How does a small protein hold on to a surface that mixes oil with water-loving chemistry? The site on this target, a bacterial reverse transcriptase or possibly one domain of it, sets helical leucines and isoleucines beside polar side chains and loops with accessible backbone. A binder has to cover the greasy parts and offer partners to any polar groups it buries.

Target sequence: MLTSLHHLIDCEWMLEAYRLTRKDGAPGIDGMMATDYEANLEANLGDLLARIKSGRYIAPPVRRHYIPKADGTERPLGIPTLEDKVAQRAILLLLEPIYETDCGFHGS

Starting design, a helical minibinder of 70 residues: SRRRRRMLKIVVKAYEKLKKEYGDEIDVDYSDYFDPKDPDDFNGFLNFMLRMKQKHPEIFDKMVLMYFNQ

Predicted starting complex, target first:
Amino acid sequence: MLTSLHHLIDCEWMLEAYRLTRKDGAPGIDGMMATDYEANLEANLGDLLARIKSGRYIAPPVRRHYIPKADGTERPLGIPTLEDKVAQRAILLLLEPIYETDCGFHGS
Amino acid sequence: SRRRRRMLKIVVKAYEKLKKEYGDEIDVDYSDYFDPKDPDDFNGFLNFMLRMKQKHPEIFDKMVLMYFNQ
Repeated sequence: MLTSLHHLIDCEWMLEAYRLTRKDGAPGIDGMMATDYEANLEANLGDLLARIKSGRYIAPPVRRHYIPKADGTERPLGIPTLEDKVAQRAILLLLEPIYETDCGFHGS
Repeated sequence: SRRRRRMLKIVVKAYEKLKKEYGDEIDVDYSDYFDPKDPDDFNGFLNFMLRMKQKHPEIFDKMVLMYFNQ
């Protein structure tokens, strides 16, 4: 059976996405901290993946934060929830390999 | 970053071609998630991609394959 690309995002893919997600940043609107999430990591990621697959996962609003820019103005920063950071990373992980292919051809 | 801008541009072009092919069957609009003229709105772009996967998984696959063929 051919595996479609959208089925590549399975439980192990979500675990890898979690490993790659930064955990030292500010929490999003739900206040979820990585240390709490990790207490039941595989169960939490399994539930997130089930919600994504069923279509019930909707990205929550980001937490608004403002950071200064070099020119003295402020830039708004939207801080996603931990689960949305992981979901976003799972998508990014699917897309990233094309740049490694472009770079590896020169045999360094 | 420049890599993120290029990824976003390539995927948006793929989406627009598929929107011409599938028309109103695609009911996810990237303008609800990000402005392609704002190169720093990458979280919105990734949320759009996730929603495409959820709503239109086979079209999502085509979009990603078109991206890989760039």

All structures and binding effects here are computed, so they remain unmeasured predictions, however believable. Each trial mutates the best binder so far, called the parent, and is compared with it.

## Trial 1: Phe60Met

Is the Phe60Met variant predicted to be a poorer binder than the parent?

Result: Yes, far poorer.

Phe60, on the binder's third helix, rests against the target's Leu94. Methionine is also hydrophobic, but it trades a flat, rigid ring for a flexible chain. The variant cannot be placed reliably on the target, which suggests that greasiness alone is not enough here.

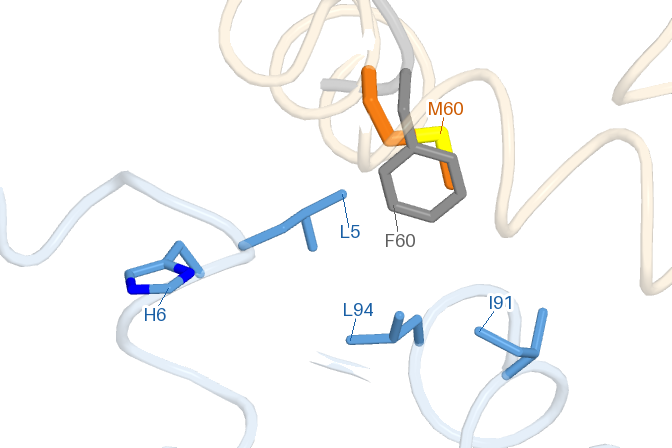
Phe60Met, with the old side chain in gray, the new one in orange, and target Leu5, His6, Ile91 and Leu94 in blue. Throughout, dashed lines are the polar contacts of just the one model drawn; the text counts only contacts that most of the models share.

## Trial 2: Val64Pro

Does Val64Pro count as a gain, a loss or neutral for predicted binding?

Result: A large loss.

Val64, a turn further along the third helix, touches target Leu5 and Leu95. Proline lacks the backbone NH that a helix needs for hydrogen bonding, so it probably distorts this stretch. No dependable bound structure emerges.

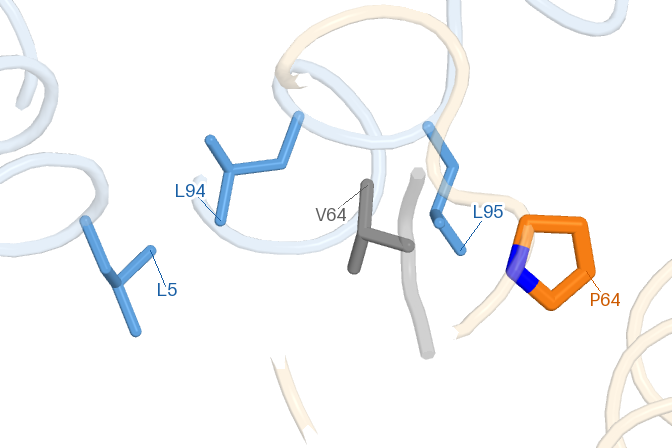
Val64Pro near target Leu5, Leu94 and Leu95.

## Trial 3: Asp61His

If we introduce Asp61His, does predicted binding go down?

Result: Yes, it drops sharply.

Asp61, also on the third helix, lies against target Leu5 and His6, hydrogen bonding to the backbone of both and to the His6 side chain. A small carboxylate suits the free NH groups at the start of a helix. Histidine's bulkier, mostly neutral ring probably cannot reproduce that fit, and the variant's placement is uncertain.

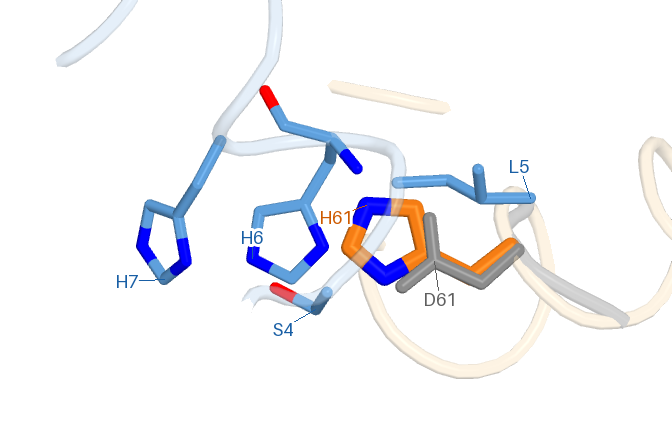
Asp61His laid onto the parent's pose, by target Ser4, Leu5, His6 and His7.

## Trial 4: Gln54Tyr

Is the Gln54Tyr variant modelled to bind more tightly than the parent?

Result: No, much less tightly.

From the binder's second helix, Gln54 hydrogen bonds to the backbone of target Ile52 and Tyr57 and nestles against Ile52 and Gly55. Tyrosine only grazes Gly55. The binder shifts, and its Asn43 loses contact with target Gln88. The ring seems a poor substitute for a slim amide that can both donate and accept hydrogen bonds.

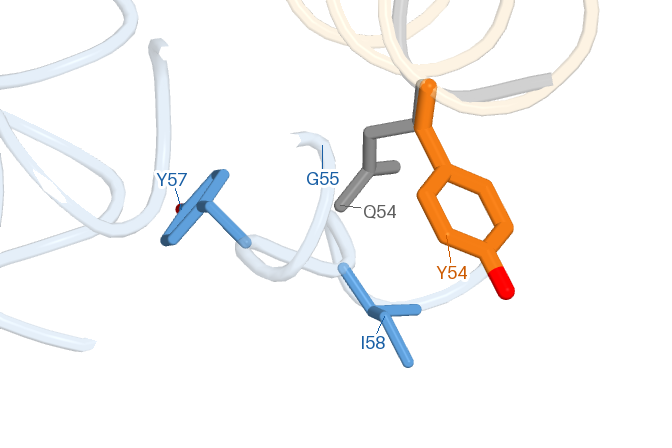
Gln54Tyr, with the old binder laid onto the new pose, near target Gly55, Tyr57 and Ile58.

## Trial 5: Phe45Ser

Suppose Phe45Ser were present. Would we expect a poorer binder?

Result: Yes, a much poorer one.

Phe45, on the second helix, helps cover target Leu95. Serine is small and polar, so it likely leaves a gap in that cover and may also loosen the binder's own core. The modelling yields no convincing complex.

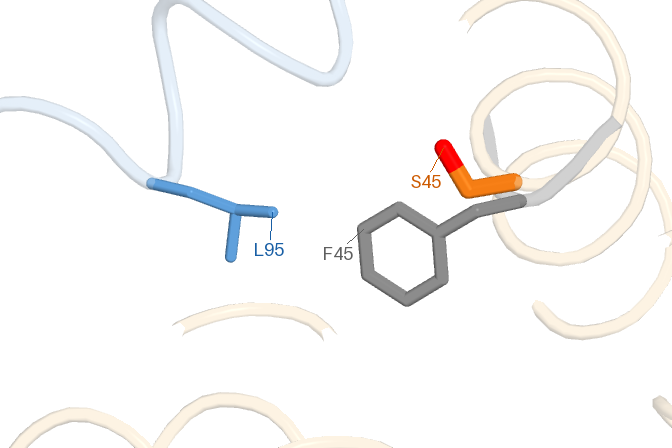
Phe45Ser laid onto the parent's pose, beside target Leu95.

## Trial 6: Leu46Ile

Is Leu46Ile expected to enhance affinity or reduce it?

Result: It is expected to reduce it greatly.

Leu46, on the second helix, fits against target Gln88, Ile91 and Leu92. Isoleucine has the same atoms but branches closer to the backbone. Even this modest change leaves the binding arrangement unresolved, so the spot appears to select for shape.

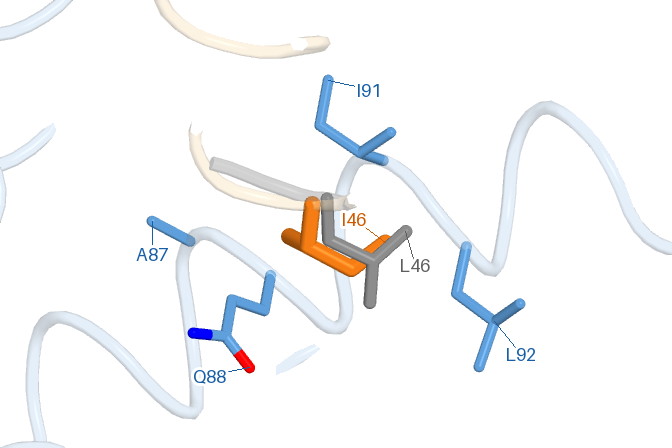
Leu46Ile laid onto the parent's pose, by target Ala87, Gln88, Ile91 and Leu92.

## Trial 7: Leu46Gln

Is the Leu46Gln variant computed to be a poorer binder than the parent?

Result: Yes, poorer by a wide margin.

Glutamine avoids isoleucine's early branch, but it brings a polar amide to where leucine meets target Ile91 and Leu92. Those side chains offer no hydrogen bonds to repay the water an amide gives up, which may be why no trustworthy pose is found.

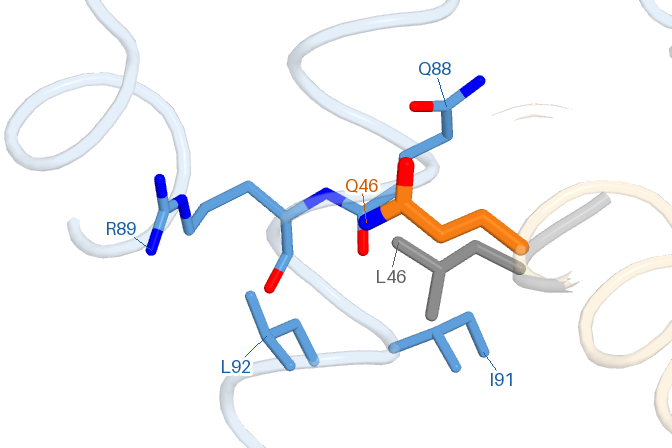
Leu46Gln laid onto the parent's pose, by target Gln88, Arg89, Ile91 and Leu92.

## Trial 8: Lys37Ala

Should Lys37Ala be labelled a predicted gain, a loss or neutral for binding?

Result: A gain, and this variant becomes the parent.

Position 37 lies in a binder loop, and neither lysine nor alanine keeps steady contact with the target. The contacts therefore do not explain the improvement. An indirect effect on the loop's shape or the binder's charge is possible.

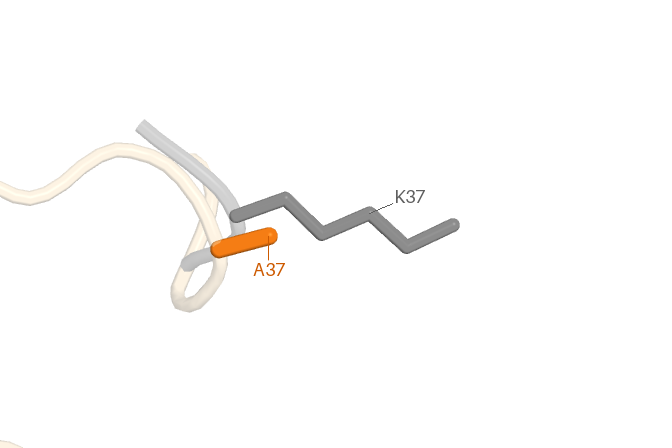
Lys37Ala, with no target residue close enough to be drawn.

## Trial 9: Arg51Asp

If we now add Arg51Asp, does computed binding fall?

Result: Yes, it falls steeply.

In this parent, the binder's Arg51, on the second helix, only brushes target Gly55, Tyr57 and Ile58, although in the starting design it hydrogen bonds to the Gly55 backbone. Such light contact hardly explains why the variant has no settled position on the target. A short, negative side chain may be unwelcome near the loop's carbonyl oxygens.

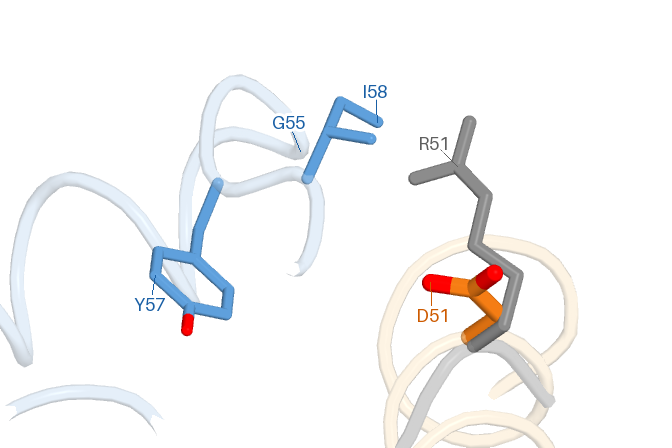
Arg51Asp laid onto the parent's pose, near target Gly55, Tyr57 and Ile58.

## Trial 10: Gln54Asp

Does Gln54Asp give tighter predicted binding than the parent shows?

Result: No, far weaker binding.

The parent's Gln54 still hydrogen bonds to the backbone of target Ile52 and Tyr57. Aspartate is shorter and has no side-chain hydrogen to donate, and the resulting complex is too uncertain to read. Taken with the tyrosine variant, this suggests that both glutamine's reach and its amide matter.

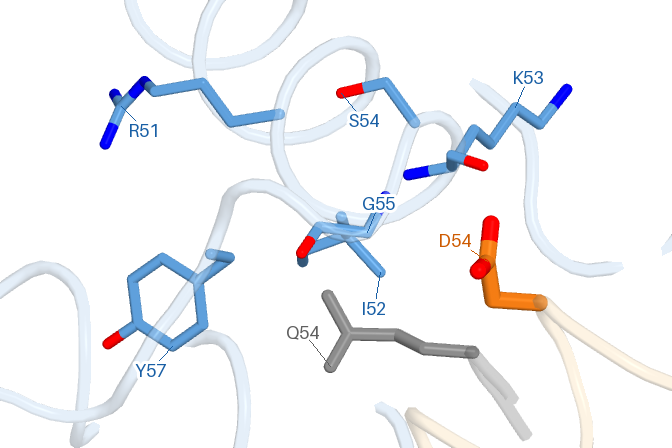
Gln54Asp near target Arg51, Ile52, Gly55 and Tyr57.

## Trial 11: Leu46Gln with Ala37

Suppose Leu46Gln were made in the parent carrying Ala37. Would it be a poorer binder in the prediction?

Result: Yes, a far poorer one.

Leu46 still meets target Gln88, Ile91 and Leu92, and glutamine again produces no reliable docking. The loop mutation does not appear to offset the cost of a polar group at this largely hydrophobic spot.

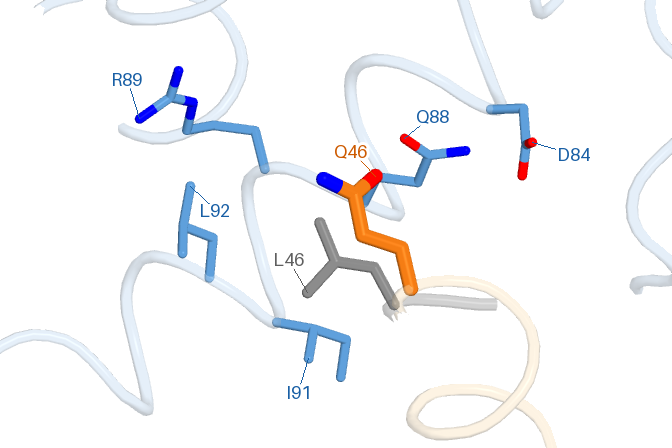
Leu46Gln laid onto the Ala37 parent's pose, by target Asp84, Gln88, Ile91 and Leu92.

## Trial 12: Lys53Met

Would Lys53Met be expected to raise affinity or lower it?

Result: It is expected to raise it, and Met53 joins Ala37 in the parent.

The binder's Lys53, on the second helix, leans on target His6 and Ile9. Methionine keeps those contacts and also reaches Ile91, while binder Asp61 gains contact with target Ser4. Methionine offers a similarly long, unbranched chain without the charge, which plausibly suits these isoleucine neighbours better.

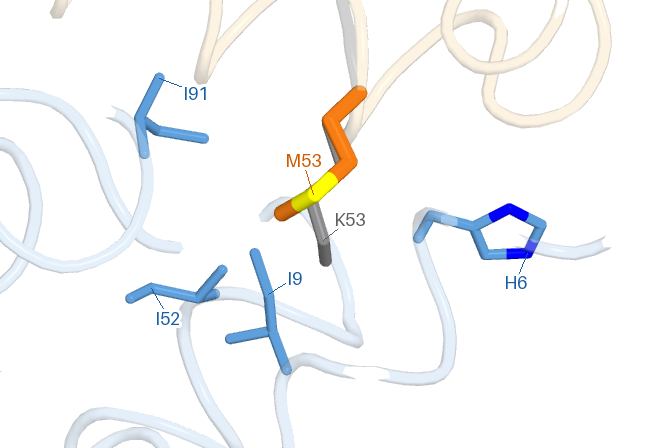
Lys53Met among target His6, Ile9, Ile52 and Ile91.

## Trial 13: Leu46Asn

Is the Leu46Asn variant a poorer predicted binder than the parent?

Result: Yes, very much so.

Asparagine, a polar near-match for leucine's outline, keeps contact with target Gln88 and Ile91 but loses Leu92. Binder Asn43 swaps its packing against Gln88 for a hydrogen bond, while binder Asn47 loses its hydrogen bonds to Asp84 and Gln88. With the isoleucine and glutamine variants, this implies that position 46 needs leucine's shape and its hydrophobicity together.

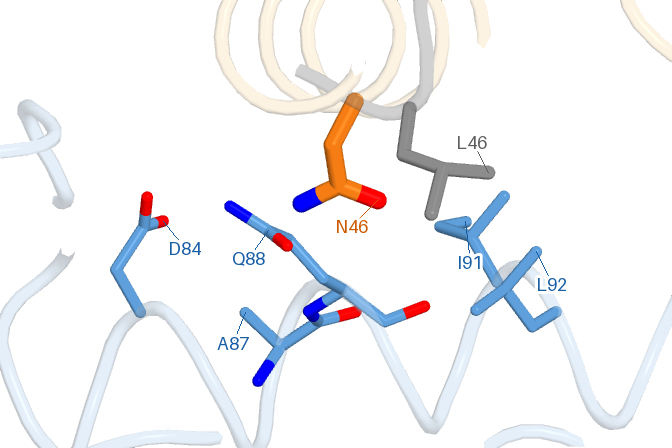
Leu46Asn by target Asp84, Gln88, Ile91 and Leu92.

## Trial 14: Asp61Tyr

In terms of modelled binding, is Asp61Tyr a gain, a loss or neutral?

Result: A heavy loss.

Tyrosine lies against target Thr3, Ser4 and Leu5, but gives up His6 and all of aspartate's hydrogen bonds. The binder moves, separating its Asn43 from target Gln88 and its Asn47 from Asp84. Binder Arg4 also moves away from the like-charged target Arg89, but any relief seems too small to make up for the lost bonds.

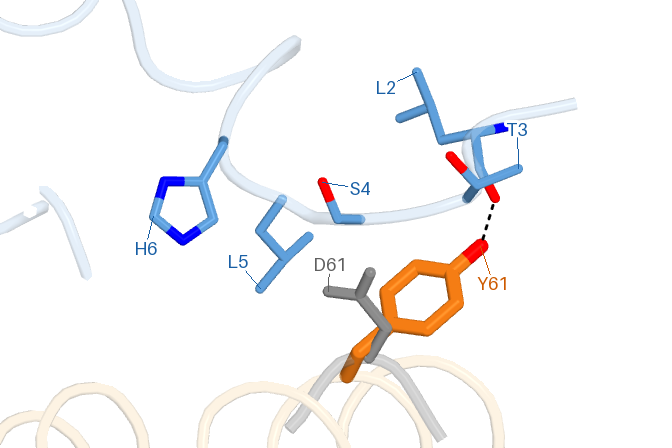
Asp61Tyr beside target Thr3, Ser4, Leu5 and His6.

## Trial 15: Arg3His

If we introduce Arg3His, does predicted binding decline?

Result: No, it holds about steady, and the parent keeps Arg3.

Arg3, on the binder's first helix, forms a salt bridge with target Glu96. Histidine touches the same glutamate without the bridge. Charge pairs exposed to water often contribute little, which may be the case here.

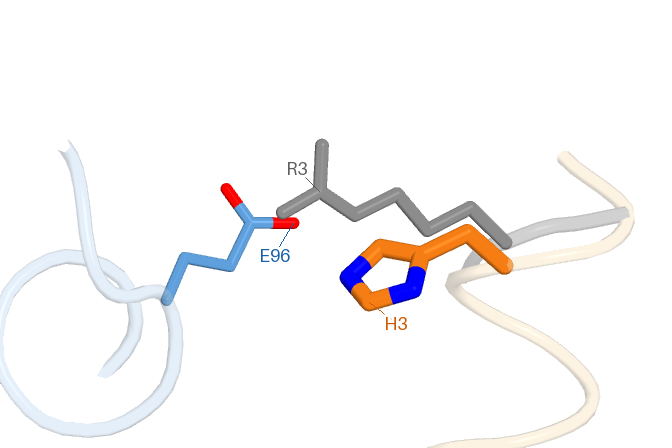
Arg3His next to target Glu96.

## Trial 16: Asn47Lys

Is the Asn47Lys variant computed to bind more tightly than the parent?

Result: No, about as tightly, so Asn47 stays.

Asn47, on the second helix, hydrogen bonds to target Asp84 and Gln88. Lysine instead makes a salt bridge with Asp84 and touches Ala59. The two sets of interactions appear to be worth roughly the same.

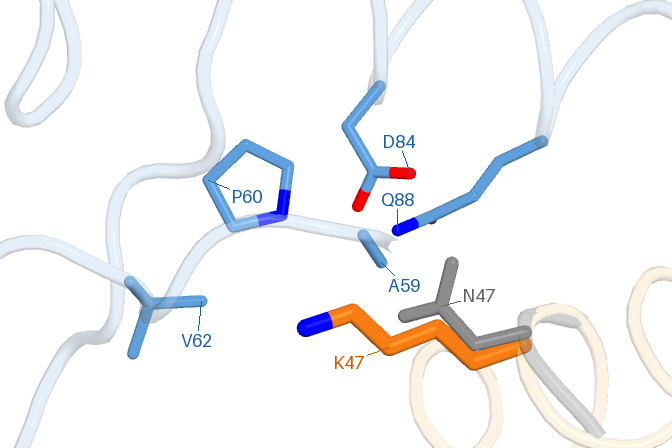
Asn47Lys near target Ala59, Asp84 and Gln88.

## Trial 17: Asp61Met

Suppose the parent carried Asp61Met. Would it be predicted to bind more poorly?

Result: Yes, far more poorly.

Methionine retains only the contact with target Leu5 and makes none of aspartate's hydrogen bonds. Binder Met53 and Pro57 lose touch with target His6, and binder Arg51 loses the bond to the Gly55 backbone that it has in this parent. Histidine, tyrosine and methionine all fare badly here, pointing to a need for a compact hydrogen-bond acceptor.

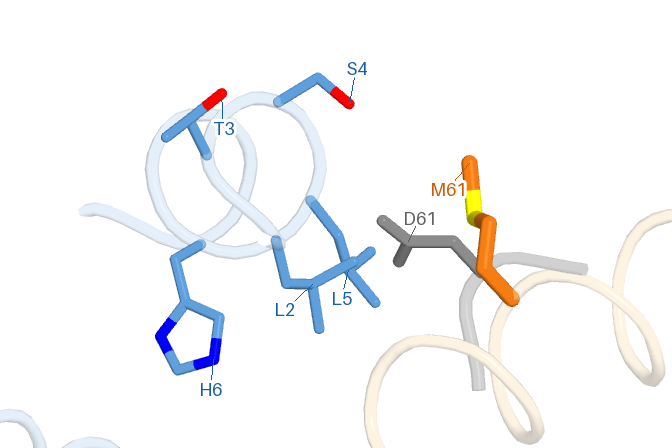
Asp61Met beside target Thr3, Ser4, Leu5 and His6.

## What this target wants from a binder

The best design carries Lys37Ala and Lys53Met. It is predicted to bind far better than the starting design, with a confidently modelled interface.

Final sequence: SRRRRRMLKIVVKAYEKLKKEYGDEIDVDYSDYFDPADPDDFNGFLNFMLRMMQKHPEIFDKMVLMYFNQ

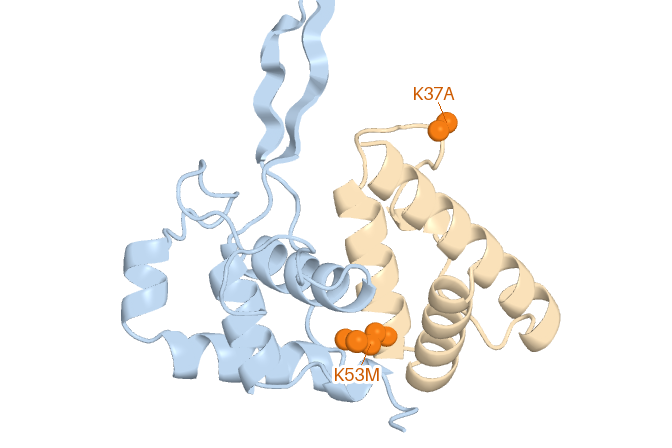
The final complex, with the target in pale blue, the binder in pale orange and the side chains that differ from the start as orange spheres.

The predictions favor a well-fitted hydrophobic face over the target's Leu5, Ile9, Ile91, Leu92, Leu94 and Leu95. On the binder, that means leucine at 46, phenylalanine at 45 and 60, methionine in preference to lysine at 53, and an intact helix through Val64. Met7, Phe42, Met49, Leu50, Leu65, Tyr67 and Phe68 extend this face, though they remain untested.

They also favor polar side chains matched to the target's backbone: the carboxylate of binder Asp61 at Leu5 and His6, and the amide of binder Gln54 at Ile52 and Tyr57. There is more freedom at binder position 47, which takes asparagine or lysine, and at 3, which takes arginine or histidine. Alanine is preferred to lysine at 37, for reasons the contacts do not reveal.

The changes to avoid, on these predictions, are polar or differently branched residues at 46, serine at 45, methionine at 60, proline at 64, aspartate at 51, and replacements at 54 or 61 that give up the hydrogen bonds to the target's backbone.